A nanobody against cofilin, side chain by side chain

Our target is cofilin, an actin-binding protein, from the Sclerotiniaceae: MKLQKKIKWIVYKINDEGTKVVVDTSSESADWEPFREVLVNAKALNKNKTQGKGPRYAVYDFNYDLANGEGQRTKLTFISWSPDDASTFPKMMYASTKESFKRALSGLSGDELQANDEADLEENEMLKTVSKGTAALK

Our starting nanobody is: EVQLVESGGGLVQAGGSLRLSCAASGSTVKGLSSGWYRQAPGKQRVVVASILGSGSTSYSNSVKGRFTISRDNAKNTVYLQMNSLKPEDTAVYYCWLYASDLTFYWGQGTQVTVSS

Modelled complex:
């Protein structure tokens, strides 16, 4: 496995000014539940300063064992979190920035995960998708 | 320095048409996402239309079939054609561009007033 030795995942947000995508939270731990909680609790401001659920981007370094017992794999994976109950304005901003922002990131595996509700944030389902069914599930 | 300048707003009677322009300088519009939103006094921002770098367009339900967003790469301008205008379309209209420096740029706005 080779990644930046300290960072396992990064969550990105559009800043409050609505001008740039910036780092929201990052972690050196691969623990899934803290990562999931950052997305589930994400907020966005509209121009009127009202808060509601917010979209996010993330990059997660999936490290998994092969189900056939023949080693480990890693995949640096882009995740688009766009909760169904987020307001239209922040959803438009994230939809508009996604491809340009994703192209500016390096080392991505090429797979993208789309998540729209909390059920989509199940670790084993994401592992199945990232590994194309070869991961030993957790 | 990226700047966006809107024009084409004004006063128009219900049922009329206007074409808004968003002229960009300091950045191209070709291959980049851009769009329009509007805000009436005391109201929240309302998404109107967007056009992605690919050329794919989307519209809010309140303007579908009446408004058309387009891009003219040679003139470096994004347009909003507004037909069948209604009093509820009255607002300041703002354009935006997500530029290659990964920054949103926002215009200053142009007033559209639709009288009954």
């Amino acid at each position: 496995m080779k990644l930046q030795k300290k960072i396992k995942w990064i969550v990105y947000k559009i800043n409050d000014e609505g001008t740039k995508v910036v780092v929201d939270t990052s972690s050196e731990s691969a623990d899934w539940e803290p990562f999931r909680e950052v997305l589930v609790n994400a907020k966005a401001l509209n121009k009127n300063k009202t808060q509601g659920k917010g979209p996010r981007y993330a990059v997660y370094d999936f490290n998994y064992d092969l189900a056939n017992g023949e080693g480990q794999r890693t995949k640096l994976t882009f995740i688009s979190w766009s909760p169904d109950d987020a307001s239209t304005f922040p959803k438009m901003m994230y939809a508009s920035t996604k491809e340009s922002f994703k192209r500016a990131l390096s080392g991505l595996s090429g797979d993208e995960l789309q998540a729209n509700d909390e059920a989509d944030l199940e670790e084993n389902e994401m592992l199945k998708t990232v590994s194309k069914g070869t991961a030993a599930l957790k | 320095e990226v700047q966006l300048v809107e024009s084409g707003g004004g006063l128009v009677q219900a049922g009329g048409s206007l074409r808004l322009s968003c002229a960009a300088s300091g950045s191209t519009v070709k291959g980049l996402s851009s769009g329009w939103y509007r805000q009436a006094p005391g109201k929240q921002r309302v998404v109107v239309a967007s056009i992605l770098g690919s050329g794919s367009t989307s519209y809010s339900n309140s303007v579908k079939g009446r408004f058309t967003i387009s891009r003219d790469n040679a003139k470096n301008t994004v347009y909003l054609q507004m037909n069948s205008l209604k009093p509820e379309d009255t607002a300041v209209y703002y354009c935006w561009l997500y530029a290659s420096d990964l920054t949103f740029y926002w215009g200053q706005g142009t007033q559209v007033t639709v009288s009954s």

The site is cofilin's helical stretch from F89 to A104, together with nearby residues, including G18 to V21 and K47. Numbering runs sequentially along each chain, not by an antibody scheme, and mutations always belong to the nanobody. Every structure and binding change here is computed, not measured. We compare each candidate with the working design, the best so far.

We begin with S58I in CDR2, where the serine has no steady contact. Predicted affinity goes up, and we keep the mutation. The isoleucine lies against cofilin's M92 and A95, probably helping by covering this nonpolar patch, though contacts also shift elsewhere.

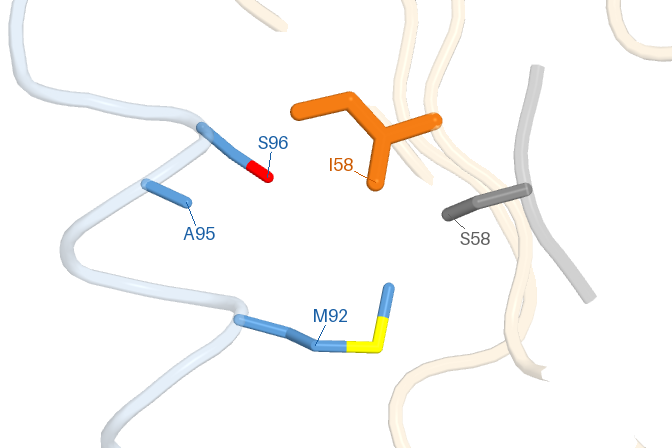
S58I beside cofilin's M92, A95 and S96, with the old side chain gray, the new one orange and the target blue. These views use one predicted model apiece and draw its polar contacts as dashes; a bond that most other predictions lack is treated as absent in the text.

Next comes L52N+Y98F. The leucine rests on cofilin's S96, and the CDR3 tyrosine on V21, T97, S100 and F101. The pair is predicted to favor complex formation, so both carry forward. Phenylalanine keeps the tyrosine's partners, asparagine only grazes the target's S96 and E99, and the nanobody's L102 gains a backbone hydrogen bond to cofilin's V21. Shedding a hydroxyl may suit these largely nonpolar surroundings, but we cannot credit either mutation alone.

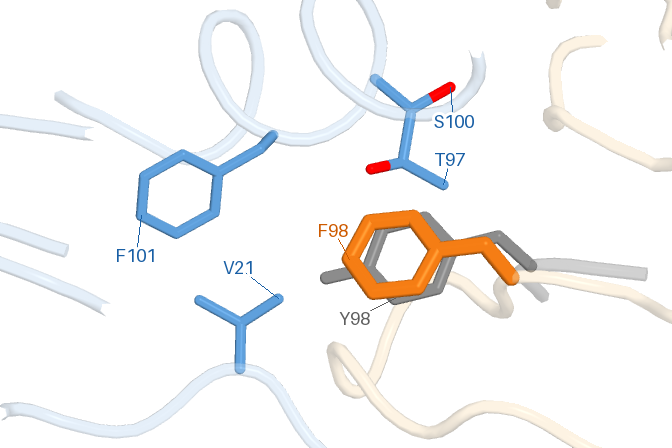
Y98F with cofilin's V21, T97, S100 and F101.

Now take G53K+S54T+I58K. The glycine brushes cofilin's S100 and R103, the serine brushes R103, and the isoleucine now touches A95. Modelled binding seems about level with the working design, which stays. The nanobody sits differently, with its K58 against the target's R103, so we learn little about lysine in the original arrangement.

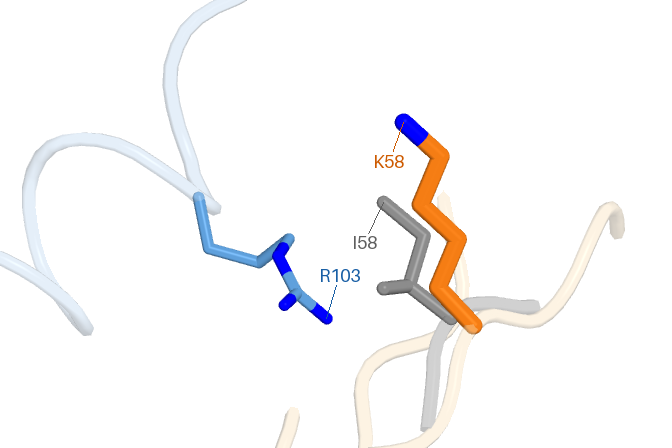
I58K with cofilin's R103, the old binder laid onto the new pose.

F98R replaces the ring that meets cofilin's V21, T97, S100 and F101. Predicted binding deteriorates sharply. The pose changes, and the arginine lies against the target's A104 and L105. Presumably the ring's old niche accommodates a long, charged side chain poorly.

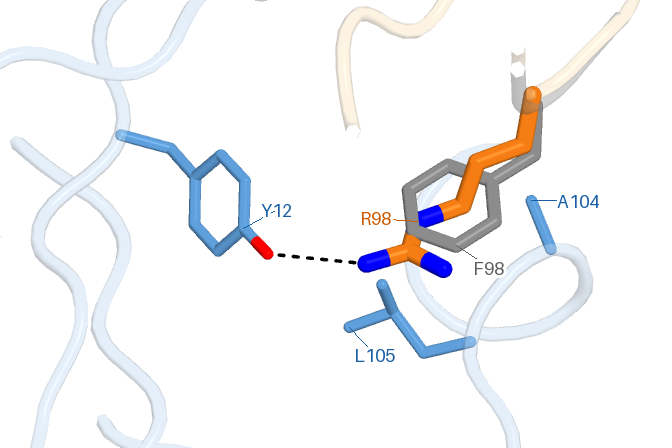
F98R with cofilin's Y12, A104 and L105, the old binder laid onto the new pose.

N52S+I58S+F98L changes that same ring, the light touch on cofilin's S96 and E99, and the contact with A95. Computed affinity goes down. In a different pose, the leucine meets the target's A104, serine 58 hydrogen-bonds to its R103, and serine 52 has no steady partner. Shrinking two hydrophobic anchors together may be the cost.

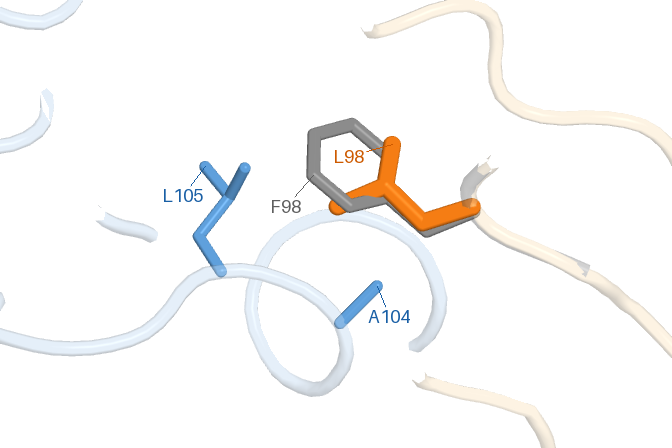
F98L with cofilin's A104 and L105, the old binder laid onto the new pose.

Consider S50H+L102Q. The serine hydrogen-bonds to cofilin's S96, while the leucine touches M1 and F101 and bonds through its backbone to V21. The prediction strongly disfavors complex formation. No reliable pose emerges, so crowding at 50 and added polarity at 102 are only suspects.

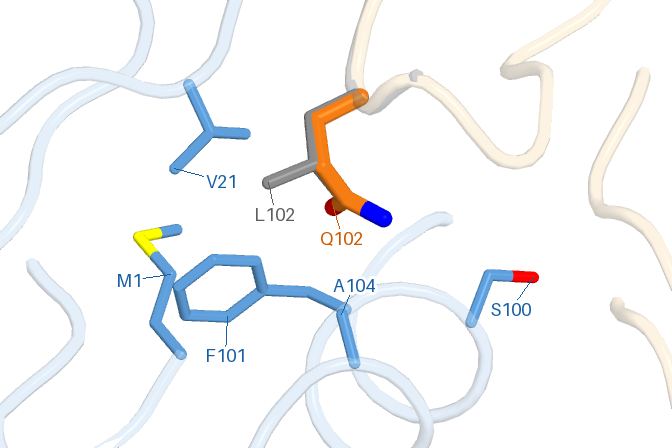
L102Q with cofilin's M1, V21, S100, F101 and A104.

L102P changes that leucine, with those same contacts, on its own. Modelled binding seems weaker than the working design's. Proline keeps a backbone hydrogen bond with cofilin's V21 and leans on that residue, but loses M1 and F101. The leucine's nonpolar reach probably matters.

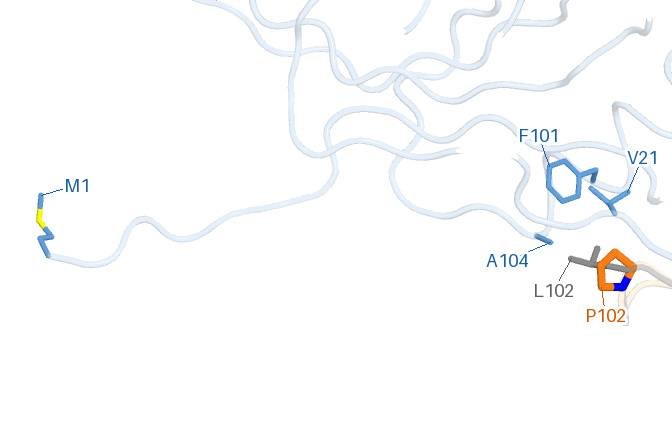
L102P with cofilin's M1, V21, F101 and A104.

With F104N we change a ring that touches cofilin's I14, G18, T19, M93 and T97, while its backbone bonds to T19. Predicted binding falls steeply. The nanobody shifts, and the asparagine meets the target's F101 and forms a backbone bond with V21. A small amide likely cannot replace a ring bridging the helix and the neighboring loop.

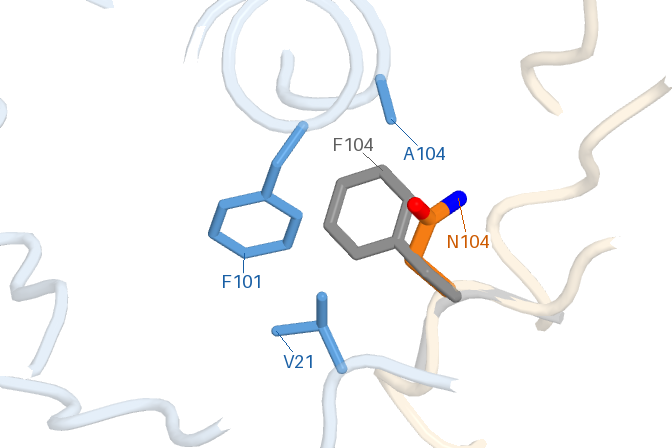
F104N with cofilin's V21, F101 and A104, the old binder laid onto the new pose.

S50L changes only the serine that bonds to cofilin's S96. Computed affinity is far lower, and the nanobody finds no dependable placement. Leucine cannot make that side-chain hydrogen bond, and it may be too bulky so close to the helix.

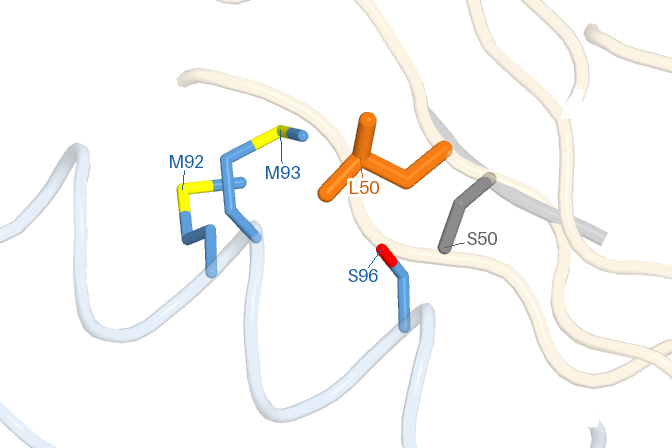
S50L with cofilin's M92, M93 and S96.

S50E+W96M alters that serine along with the tryptophan lying across cofilin's M93, S96 and T97. Together they are expected to strongly disfavor the complex. The pose is again uncertain. Glutamate fits the idea that position 50 has little room, though losing the tryptophan's broad face could also contribute.

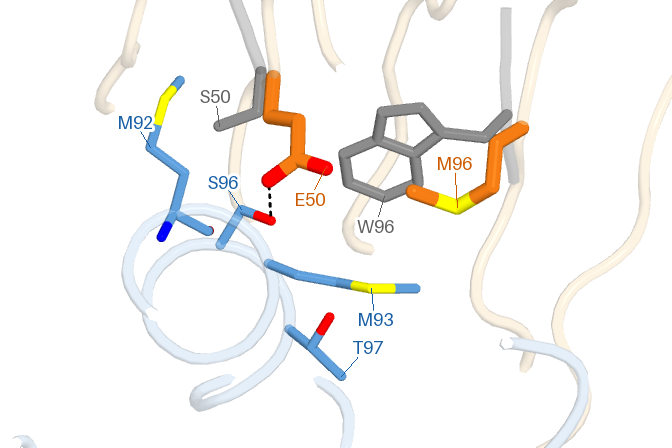
W96M and S50E with cofilin's M92, M93, S96 and T97.

Our next candidate is I58M+T103F, where the old residues touch cofilin's A95 and K20, respectively. Modelled binding looks much weaker than the working design's. Both replacements keep those partners, but amid other shifts the nanobody's Y37 loses cofilin's F89, and its W106 loses M93 and a hydrogen bond to G18. The cost may lie in these framework contacts, and we cannot assign it to either mutation.

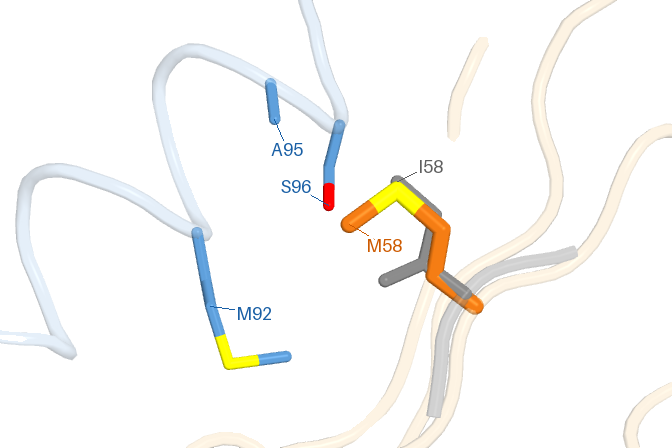
I58M with cofilin's M92, A95 and S96.

I58F swaps the isoleucine beside cofilin's A95 for an aromatic ring. Predicted binding worsens greatly. The ring touches both M92 and A95 on the target, so the contacts do not explain the loss. Perhaps shape matters here as well as hydrophobicity.

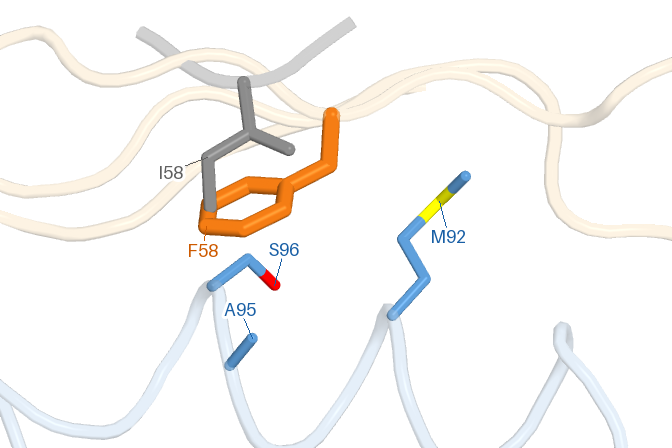
I58F with cofilin's M92, A95 and S96.

N52L+I58A+F98L changes the asparagine grazing cofilin's S96 and E99, the isoleucine on A95, and the ring among V21, T97, S100 and F101. Computed affinity drops a long way, with no trustworthy pose. Leucine 52 was present in the starting design, so the smaller side chains at 58 and 98 seem likelier causes.

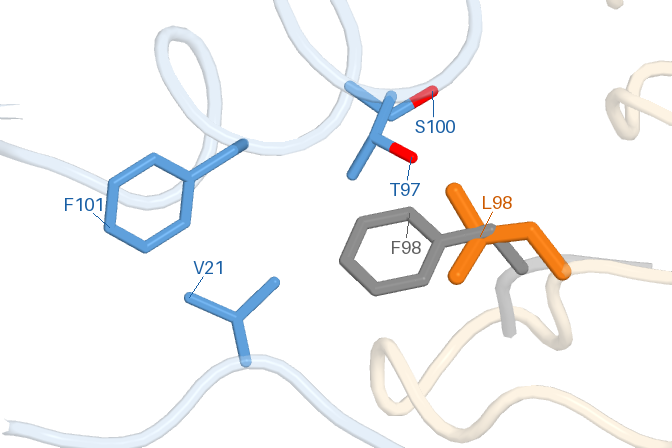
F98L with cofilin's V21, T97, S100 and F101.

Now consider S34A+G53P+A99T. Neither the serine nor the alanine has a steady contact, and the glycine just skims cofilin's S100 and R103. The combination is predicted to favor complex formation, and it becomes the working design. Proline settles against those same target residues, while positions 34 and 99 still lack steady contacts. It may add surface and stiffen CDR2, although the other mutations could help indirectly.

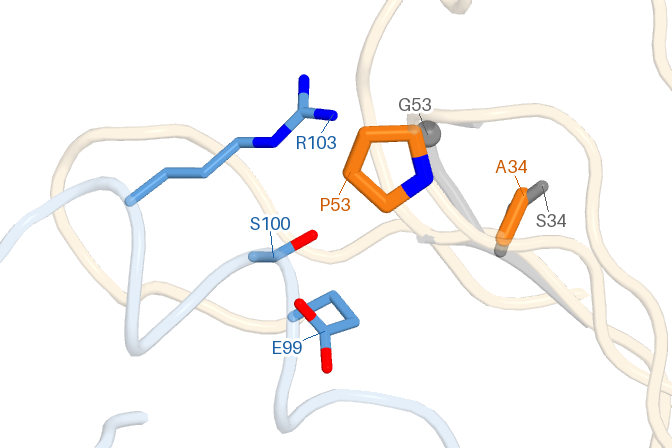
G53P and S34A with cofilin's E99, S100 and R103.

N52Y+P53D+F104R replaces that proline on cofilin's S100 and R103, the asparagine brushing E99, and the ring between the helix and the T19 loop. Modelled binding seems far below the working design's, and no convincing pose appears. Given F104N, losing the ring is a plausible cause, but it is not isolated here.

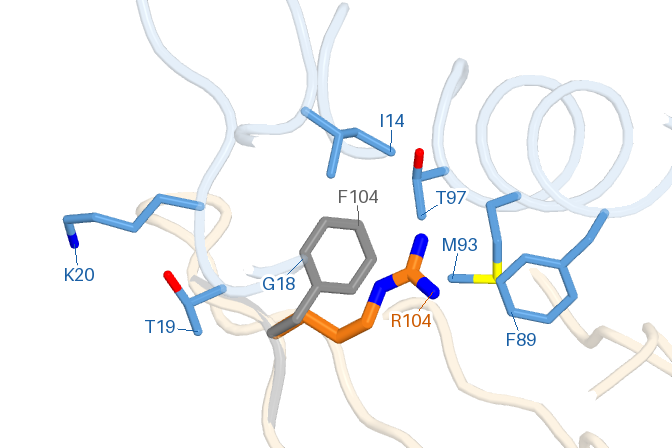
F104R with cofilin's I14, G18, T19, K20, F89, M93 and T97, the variant laid onto the earlier design's pose.

F98H changes the ring that now touches cofilin's V21, T97 and S100. Predicted binding deteriorates markedly. Histidine stays against the target's T97 and hydrogen-bonds to S100, but loses V21. The new bond apparently does not make up for a smaller, more polar ring.

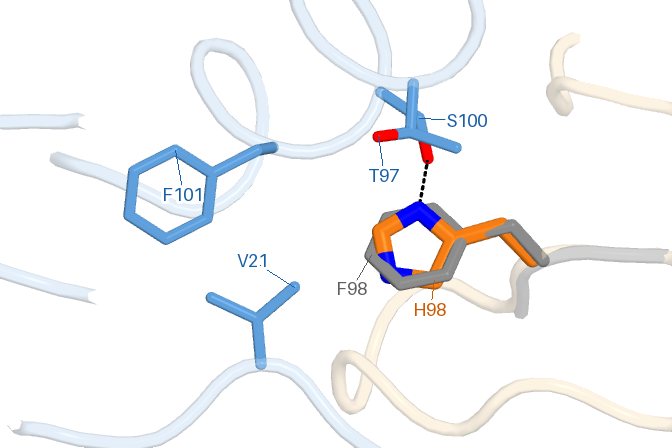
F98H with cofilin's V21, T97, S100 and F101.

I58S restores serine where the isoleucine now covers cofilin's M92 and A95. Computed affinity goes down. The serine has no steady partner, which supports the idea that covering this patch helps.

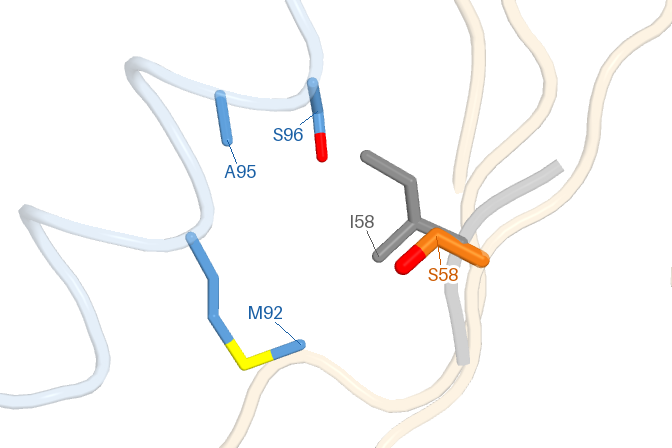
I58S with cofilin's M92, A95 and S96.

The best design therefore carries S34A+L52N+G53P+S58I+Y98F+A99T. It has a confidently modelled interface and is predicted to bind far better than the start. Its sequence is: EVQLVESGGGLVQAGGSLRLSCAASGSTVKGLSAGWYRQAPGKQRVVVASINPSGSTIYSNSVKGRFTISRDNAKNTVYLQMNSLKPEDTAVYYCWLFTSDLTFYWGQGTQVTVSS

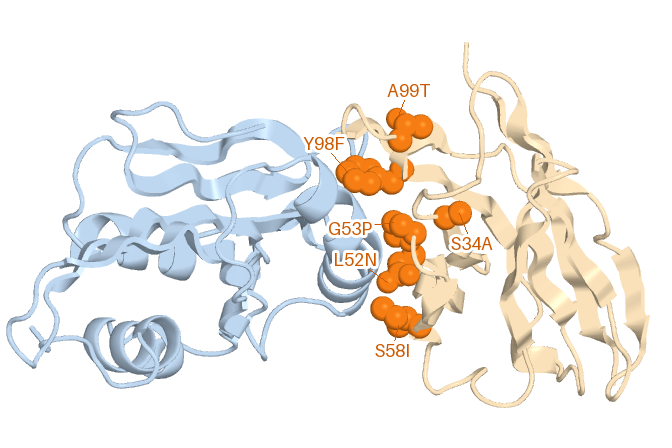
The final complex, with cofilin pale blue, the nanobody pale orange and side chains that differ from the start as orange spheres.

So what does this cofilin want? The predictions favor a large, mostly nonpolar ring at nanobody position 98, against the target's V21, T97 and S100, and phenylalanine at 104, between its helix and T19 loop. They favor leucine at 102, reaching cofilin's M1 and F101, with backbone hydrogen bonds tying CDR3 to its T19 and V21. In CDR2 they favor a small serine at 50, bonding to the target's S96, and a compact, branched isoleucine at 58, over M92 and A95. Proline at 53 and asparagine at 52 also belong to the best design, though neither was tested alone.

Around these, the nanobody's Y37, R45, V47, W96 and W106 cover the helix from F89 to T97, and its S33 and T103 add hydrogen bonds. The predictions argue against enlarging position 50, putting serine or phenylalanine at 58, shortening 102 to proline, or trading the phenylalanines at 98 and 104 for small polar or charged side chains.